Student: The target is the surface composition regulator from Shigella dysenteriae serotype 1.

Target sequence: MEHSLNSLNNFDFLARSFARMHAEGRPVDILAVTGNMDEEHRTWFCARYAWYCQQMMQTRELELEH

Starting antibody Fv: VH: QVQLVQSGAEVKKPGESLKISCKGSGYSFTIYMIGWVRQKPGKGLEWVGIIFPPLDFTRYSPSFQGLVTFSADKSSSTAYLQWSSLQASDTAIYYCARNVQFDPDNENAVWGQGTTVTVSS VL: QSVLTQPPSASGTPGQRVTISCSGGSSNIGGGDVNWYQQLPATAPKLLIYNNNKRASGVSDRFSGSKSGTSASLAISGLQSVDEADYFCAAIDVSTLRVLFGGGTKLTVL

Structure prediction before any mutation:
């Protein structure tokens, strides 16, 4: 299926890259980058971006405690 | 502690508008999706849709498209579900939940206590 | 609208093992991950199992999940009266990126 999770690998890489920039406090215009995505691709991108942000925040909190 | 606290029960008449709230605390509001789920009396769970506040991104279930509106206020860590014109069939409990199903690792799912909406003539 | 199919009820006696099935299709259970939610009477749902077979934090190891093909199963071993609740499976339909819930199974502990 063209919109299957496996076919979205390029959006996964992009989501991880933006999440890393967010975790580093760097400004990113995510709306400008995602504005050309259709609704399904944007939905999947938002889910992956949120996931990576959560993981990177969780890792940072653990490092600060140690 | 992570909490989602929803606004209190509502009793409304058909045709009235309503906006209910879901306030998050104990976590970074801007890196989580917020889902809305409906449960009619004696029935199961129905997905209403999601909002991702940092991108102002919303996606509605087809059954709710055009019937409800999601919004969020990032400064107060609050998500909203809104009707412009309630119907008796909108009578239900409405839950907000953090990370419902769209996260490939949903370990961080947290549910609000629900808001009971009663619409009767 | 697609719904995941669960038996409407299940029952067991304390100490027994009970399973609850969840049937779907290739575009949802077959293509993605399954979560299970527990809803105790008059309470909000609570995440029980995520990613097919992983227990959420604080969930007893008496609960386990599995998935095979287009079906998923929740198992509860050592059944206790506090397990009496409604249980819902959920999955994403990967063709539409919509969340599907099962109809729910009311578990009664005899």

All structures and binding outcomes here are computed predictions, not measurements.

Numbering sequentially along each chain, the first trial is heavy-chain I31S. Ile31 rests against the target's Cys53, Gln54 and Met57, and its backbone hydrogen-bonds to Gln54. Is predicted binding enhanced?

Tutor: No, diminished, and no reliable pose emerges. Serine keeps the backbone but offers little nonpolar surface, so the hydrophobic side chain probably matters here.

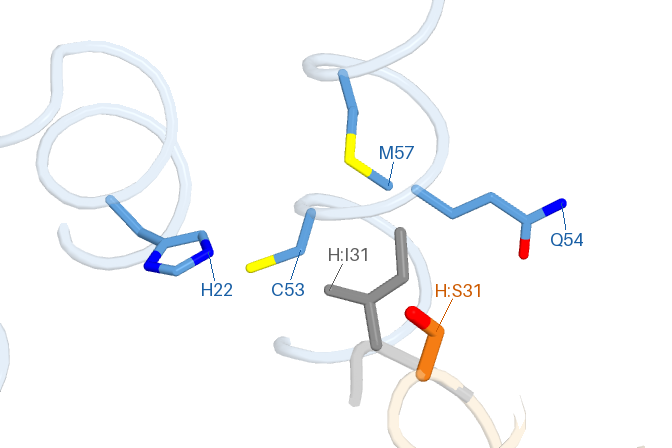
Heavy-chain I31S near target Cys53, Gln54 and Met57, with the old side chain gray, the new one orange and target residues blue. Dashes in these pictures mark polar contacts in a single prediction; the text follows the consensus of the predictions, so the two can differ.

Student: Heavy-chain Phe52, in CDR-H2, lies against the target's Cys46, Tyr49 and Ala50. What does F52E do to the modelled strength of the complex?

Tutor: It weakens it, leaving the binder's placement uncertain. Burying a charge against that largely nonpolar patch is likely costly.

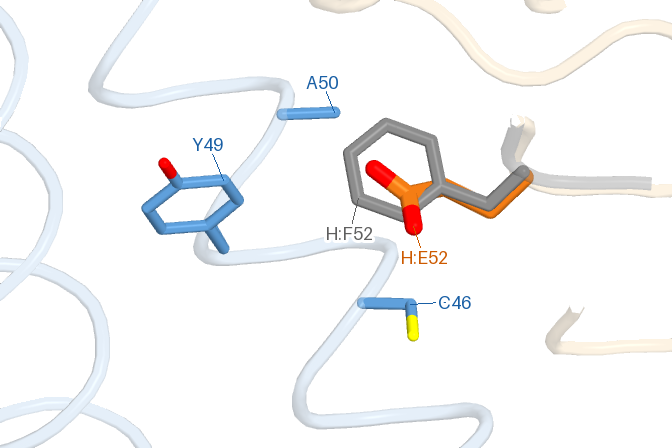
Heavy-chain F52E laid onto the baseline pose, beside target Cys46, Tyr49 and Ala50.

Student: Heavy-chain Asn99, in CDR-H3, hydrogen-bonds to the target's Gln54. Is N99Q a predicted upgrade?

Tutor: No, a downgrade, with no trustworthy pose to inspect. Glutamine has the same amide on a longer arm, which may not fit the space.

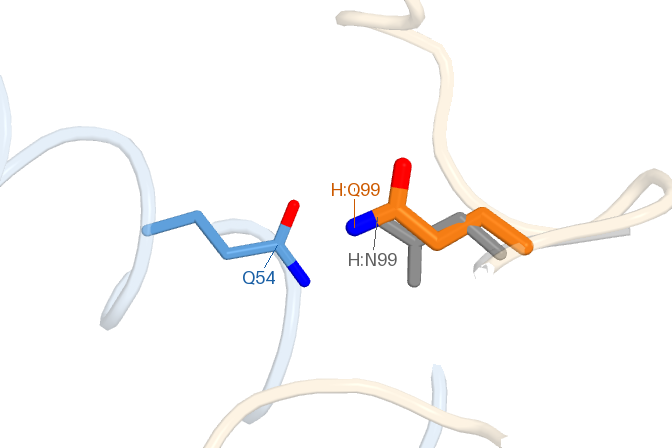
Heavy-chain N99Q laid onto the baseline pose, beside target Gln54.

Student: Heavy-chain Asp103 and Asp105 both touch the target's Trp51. Could D103Y with D105E boost predicted binding?

Tutor: No, it likely stays level. Tyr103 meets the target's Trp44, and Glu105 forms a salt bridge with its Arg48. These may simply offset the lost Trp51 contacts. The starting design remains the baseline.

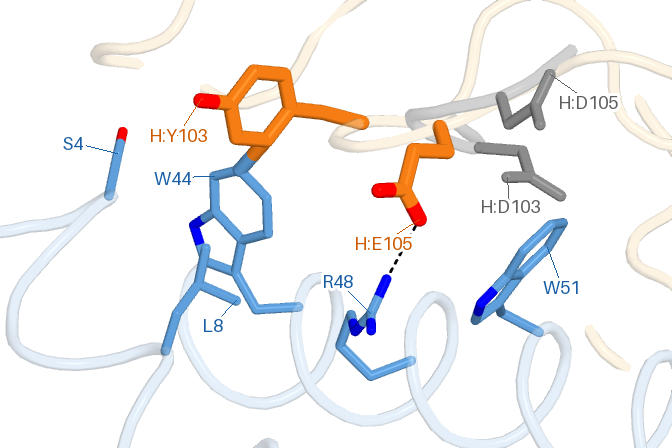
Heavy-chain D103Y and D105E near target Trp44, Arg48 and Trp51, with the old binder laid onto the new pose.

Student: Light-chain Leu97, in CDR-L3, contacts the target's Glu40, Thr43 and Trp44. Does L97A enhance computed binding?

Tutor: Yes, it does. Alanine touches the same residues, while light-chain Ile92 and Val94 now reach Trp44 too. Trimming the side chain seems to let the loop settle around that tryptophan. This becomes the baseline.

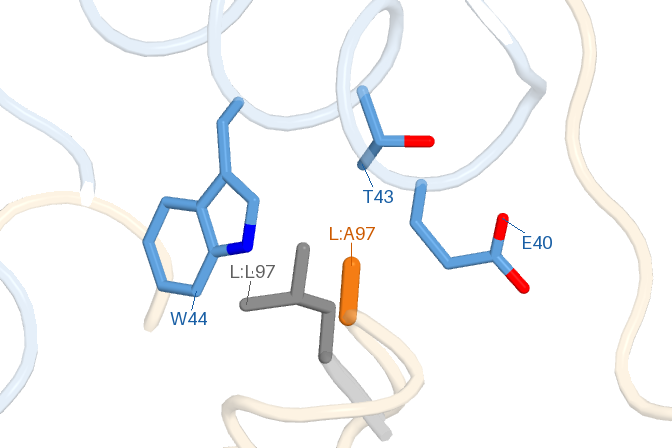
Heavy and light chains meet the target near its Glu40, Thr43 and Trp44, drawn here with light-chain L97A.

Student: Light-chain Asp33, in CDR-L1, has no consistent contact with the target. What does D33Y do to the predicted strength of the complex?

Tutor: Nothing notable. Tyrosine reaches the target's Leu5, and heavy-chain Asp105 pairs with target Arg48. However, heavy-chain Arg59 loses a salt bridge to target Glu40, and heavy-chain Phe102 leaves target Ala47. Gains and losses may cancel, and the change is dropped.

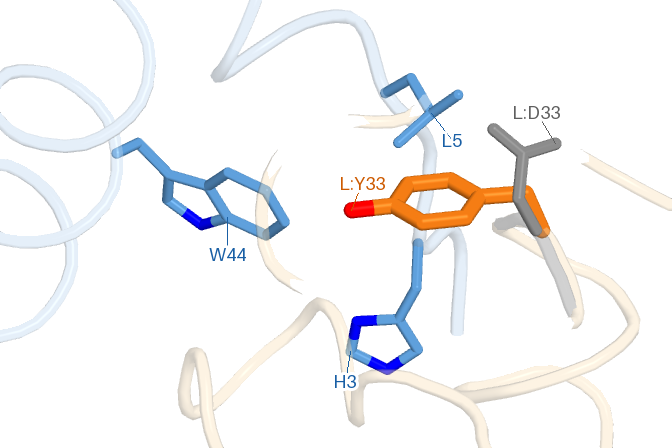
Light-chain D33Y near target His3, Leu5 and Trp44.

Student: Heavy-chain Phe57 sits on the target's Arg42, Thr43 and Cys46. Is F57Y expected to be an upgrade?

Tutor: No, more of a sidegrade, so phenylalanine stays. Tyrosine keeps that packing and adds hydrogen bonds to the target's Thr43 and the backbone of Glu39, while heavy-chain Arg59 loses its bridge to target Glu40. The hydroxyl may only replace bonds otherwise made with water.

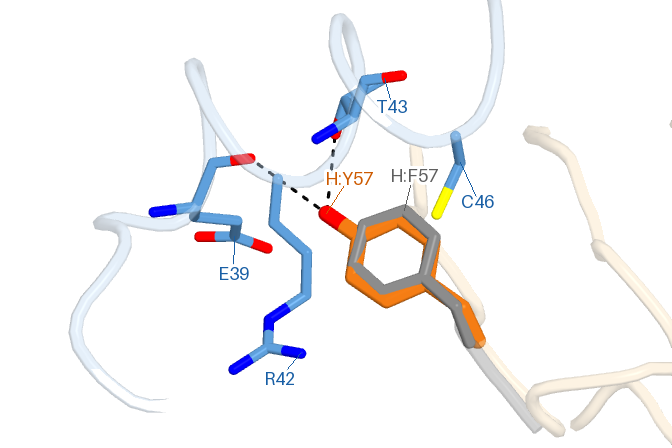
Heavy-chain F57Y beside target Glu39, Arg42, Thr43 and Cys46.

Student: Next are heavy-chain R59Y and F102M with light-chain G31F and D33Y. Arg59 forms salt bridges with the target's Glu39 and Glu40 and hydrogen-bonds to Thr43. Phe102 touches target Thr43 and Ala47, and neither light-chain residue makes steady contact. Could this set boost modelled binding?

Tutor: No, it likely reduces it, and the binder sits differently. Tyr59 lies on target Thr43 and Ala47, Met102 grazes Trp51, Phe31 brushes Leu5 and Asn9, and Tyr33 finds no lasting partner. Losing the charge pairing is a plausible cause, but no change is isolated.

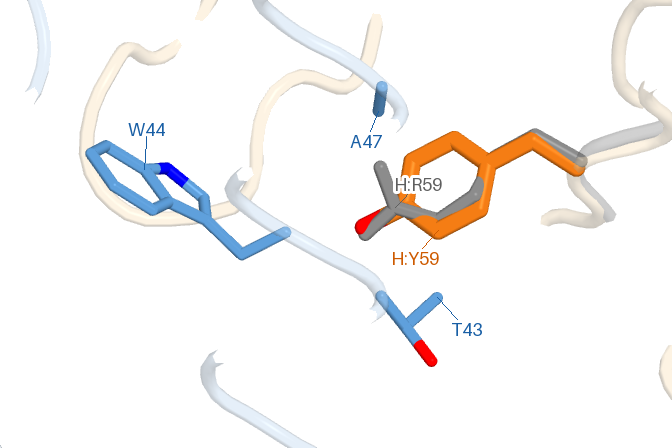
Heavy-chain R59Y near target Thr43, Trp44 and Ala47, with the old binder laid onto the new pose.

Student: Now take heavy-chain Y32H, M33I and P54L with light-chain D33Y. Tyr32 touches the target's Gln54, and Met33 its Cys46 and Ala47. Pro54 and Asp33 have no regular contacts. Is predicted binding enhanced?

Tutor: Yes, enhanced, and all four enter the baseline. His32 keeps target Gln54, Ile33 covers Ala47 and Ala50, Leu54 reaches His22 and Tyr49, and light-chain Tyr33 meets Leu5. Heavy-chain Leu55 also gains target Tyr49, though Arg59 loses its bridge to target Glu40. Broader nonpolar packing probably helps. D33Y alone is neutral, which points to the heavy-chain changes without separating them.

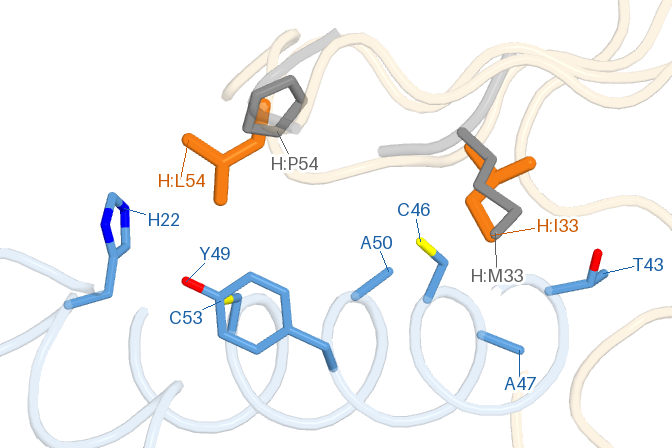
Heavy-chain M33I and P54L near target His22, Cys46, Ala47, Tyr49 and Ala50.

Student: Consider heavy-chain F52P, D103K and D105S with light-chain V94I. Phe52 still covers the target's Cys46, Tyr49 and Ala50. Both aspartates now pair with target Arg48 and touch Trp51, and Val94 touches target Ser4. What happens to the computed strength of the complex?

Tutor: It falls sharply, and no dependable pose remains. Proline removes the aromatic ring and may distort the loop, while lysine brings a positive charge toward target Arg48. Either could hurt, but the changes cannot be judged separately.

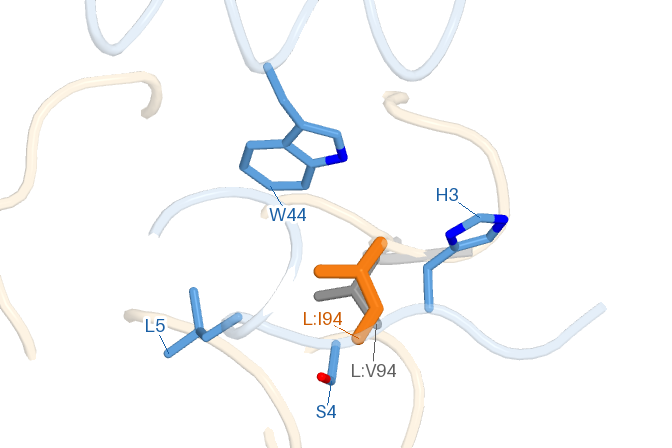
Light-chain V94I laid onto the baseline pose, near target His3, Ser4, Leu5 and Trp44.

Student: Light-chain Tyr33 leans on the target's Leu5. Is Y33L a predicted upgrade?

Tutor: No, more of a sidegrade. Leucine makes no steady contact, suggesting that the Leu5 contact is worth little. The baseline keeps tyrosine.

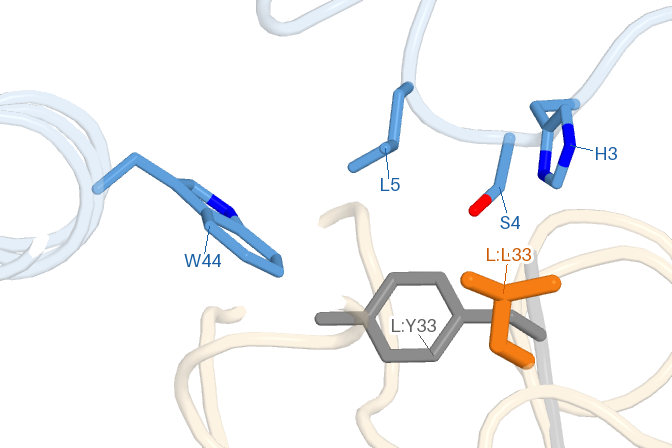
Light-chain Y33L near target His3, Ser4, Leu5 and Trp44.

Student: Heavy-chain Leu55 touches the target's Ile30 and Tyr49, while heavy-chain Asp105 pairs with its Arg48 and touches Trp51. Could L55Y with D105N boost predicted affinity?

Tutor: Yes, it likely does, and both join the baseline. Tyr55 spans the target's Ile30, Leu31, Cys46 and Tyr49, and heavy-chain Ile33 gains target Cys46. Asn105 only skims Trp51, and neither it nor heavy-chain Asp103 bridges to Arg48. The larger ring plausibly fills the hydrophobic patch better, although D105N may contribute.

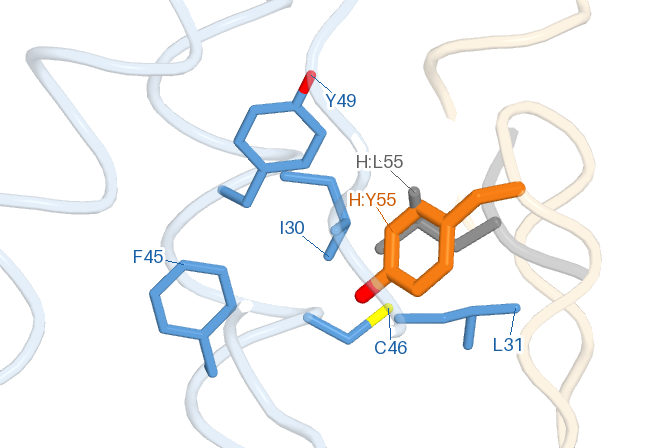
Heavy-chain L55Y beside target Ile30, Leu31, Phe45, Cys46 and Tyr49.

Student: Next come heavy-chain I31L and L54I with light-chain G30S and S95P. Ile31 holds the target's Cys53, Gln54 and Met57, and Leu54 its His22 and Tyr49. Gly30 has no steady contact, and Ser95 grazes target Glu40. Is modelled binding enhanced?

Tutor: No, greatly diminished, with no credible pose. Leucine and isoleucine branch differently, so they may not be interchangeable in a snug site. Losing glycine or adding proline could also reshape the light-chain loops. The cause is unresolved.

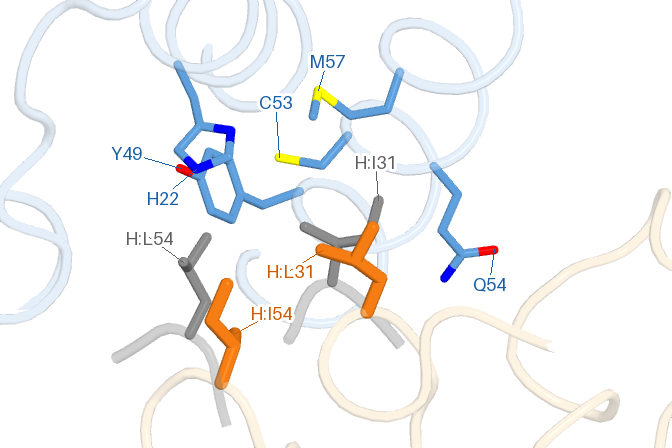
Heavy-chain I31L and L54I near target His22, Tyr49, Cys53, Gln54 and Met57.

Student: Heavy-chain Tyr55 covers the target's Ile30, Leu31, Cys46 and Tyr49, and Phe57 its Arg42, Thr43 and Cys46. What do Y55L and F57L do to the predicted strength of the complex?

Tutor: They weaken it greatly. Leu55 keeps only target Ile30 and Tyr49, and Leu57 only Arg42. Heavy-chain His32 gains a hydrogen bond to target Gln54, and Asp103 regains its bridge to target Arg48, but these apparently cannot replace the two rings around Cys46.

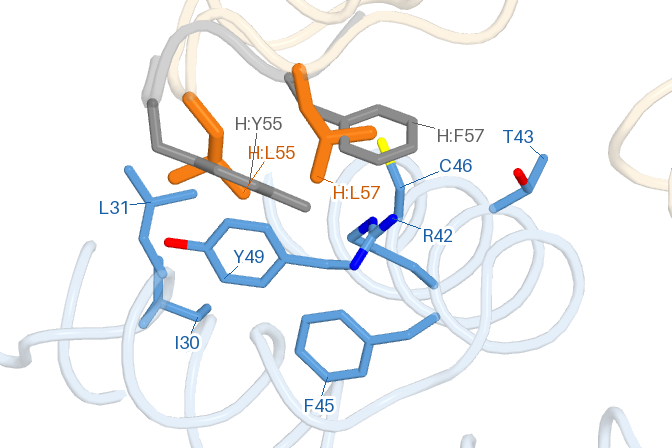
Heavy-chain Y55L and F57L near target Ile30, Leu31, Arg42, Thr43, Cys46 and Tyr49.

Student: What about heavy-chain Y55I, V100L and A109I with light-chain Y33T? Tyr55 has those same contacts, Tyr33 touches the target's Leu5, and Val100 and Ala109 have no stable partners on the target. Is this an expected upgrade?

Tutor: No, a downgrade. Ile55 reaches only target Ile30, the other new residues make no steady contact, and heavy-chain Ile33 loses target Cys46. Heavy-chain Asn99, Asp103 and Asn106 pick up target Gln54, Arg48 and Trp51 respectively. Thinner packing at position 55 is a likely cause, though the other changes could matter.

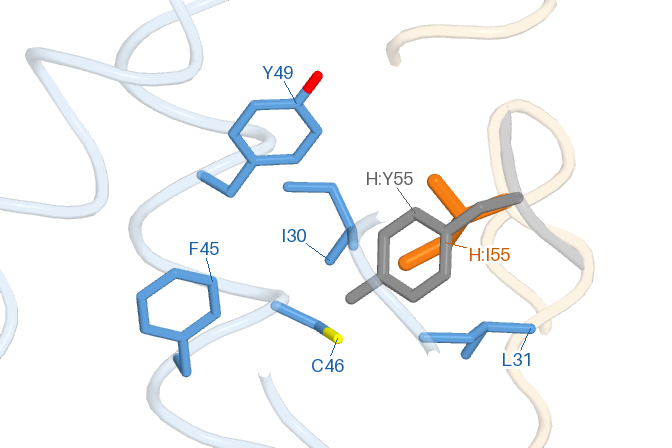
Heavy-chain Y55I beside target Ile30, Leu31, Phe45, Cys46 and Tyr49.

Student: Suppose heavy-chain Y55L, again replacing that ring, comes with light-chain I92V, V94T and S95N. Ile92 touches the target's Trp44. Val94 touches its Ser4 and Trp44, with a backbone hydrogen bond to Trp44, and Ser95 brushes its Glu40. Could these boost computed binding?

Tutor: No, they likely reduce it. Leu55 loses target Leu31 and Cys46. Val92 keeps Trp44, but Thr94 only skims His3 and Trp44, without the hydrogen bond, and Asn95 grazes Glu2, His3 and Glu40. Looser packing in either chain could explain it.

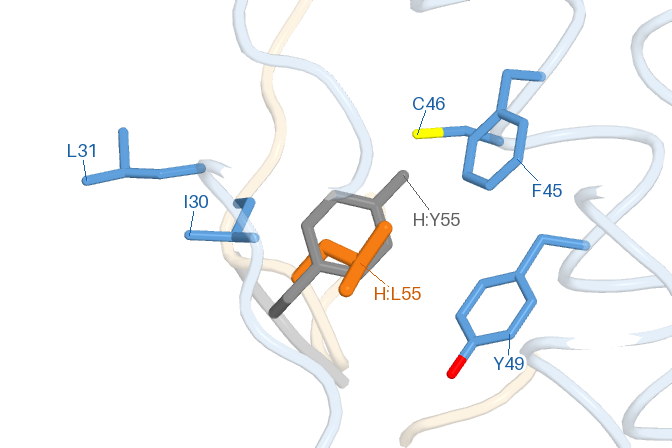
Heavy-chain Y55L beside target Ile30, Leu31, Phe45, Cys46 and Tyr49.

Student: Which design is best overall?

Tutor: The one carrying heavy-chain Y32H, M33I, P54L, L55Y and D105N with light-chain D33Y and L97A. It is predicted to bind far better than the start, with a confidently modelled interface.

Final sequence: VH: QVQLVQSGAEVKKPGESLKISCKGSGYSFTIHIIGWVRQKPGKGLEWVGIIFPLYDFTRYSPSFQGLVTFSADKSSSTAYLQWSSLQASDTAIYYCARNVQFDPNNENAVWGQGTTVTVSS VL: QSVLTQPPSASGTPGQRVTISCSGGSSNIGGGYVNWYQQLPATAPKLLIYNNNKRASGVSDRFSGSKSGTSASLAISGLQSVDEADYFCAAIDVSTARVLFGGGTKLTVL

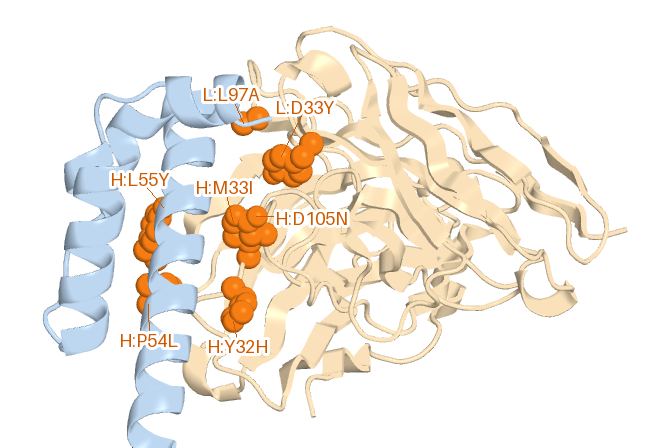
The whole final complex, with the target pale blue, the binder pale orange and side chains that differ from the start as orange spheres.

Student: What does this target want from a binder?

Tutor: The predictions favor broad nonpolar coverage of the helical surface around its Cys46, Tyr49 and Ala50. In the heavy chain, that means aromatic rings at 52, 55 and 57, supported by Ile33 and Leu54. Every variant that removes Tyr55 fares worse, although each carries other changes. At one end, the predictions favor heavy-chain Ile31 against target Cys53, Gln54 and Met57, with asparagine rather than glutamine at 99. At the other, heavy-chain Arg59 complements target Glu39 and Thr43. In the light chain, a small residue at 97 appears to let Ile92 and Val94 close around target Trp44.

They argue against a charge at heavy-chain 52, a small polar residue at heavy-chain 31, and aliphatic replacements for the CDR-H2 rings. Extra hydrogen bonds at heavy-chain 57, salt bridges to target Arg48 and contact with target Leu5 bring no clear predicted gain.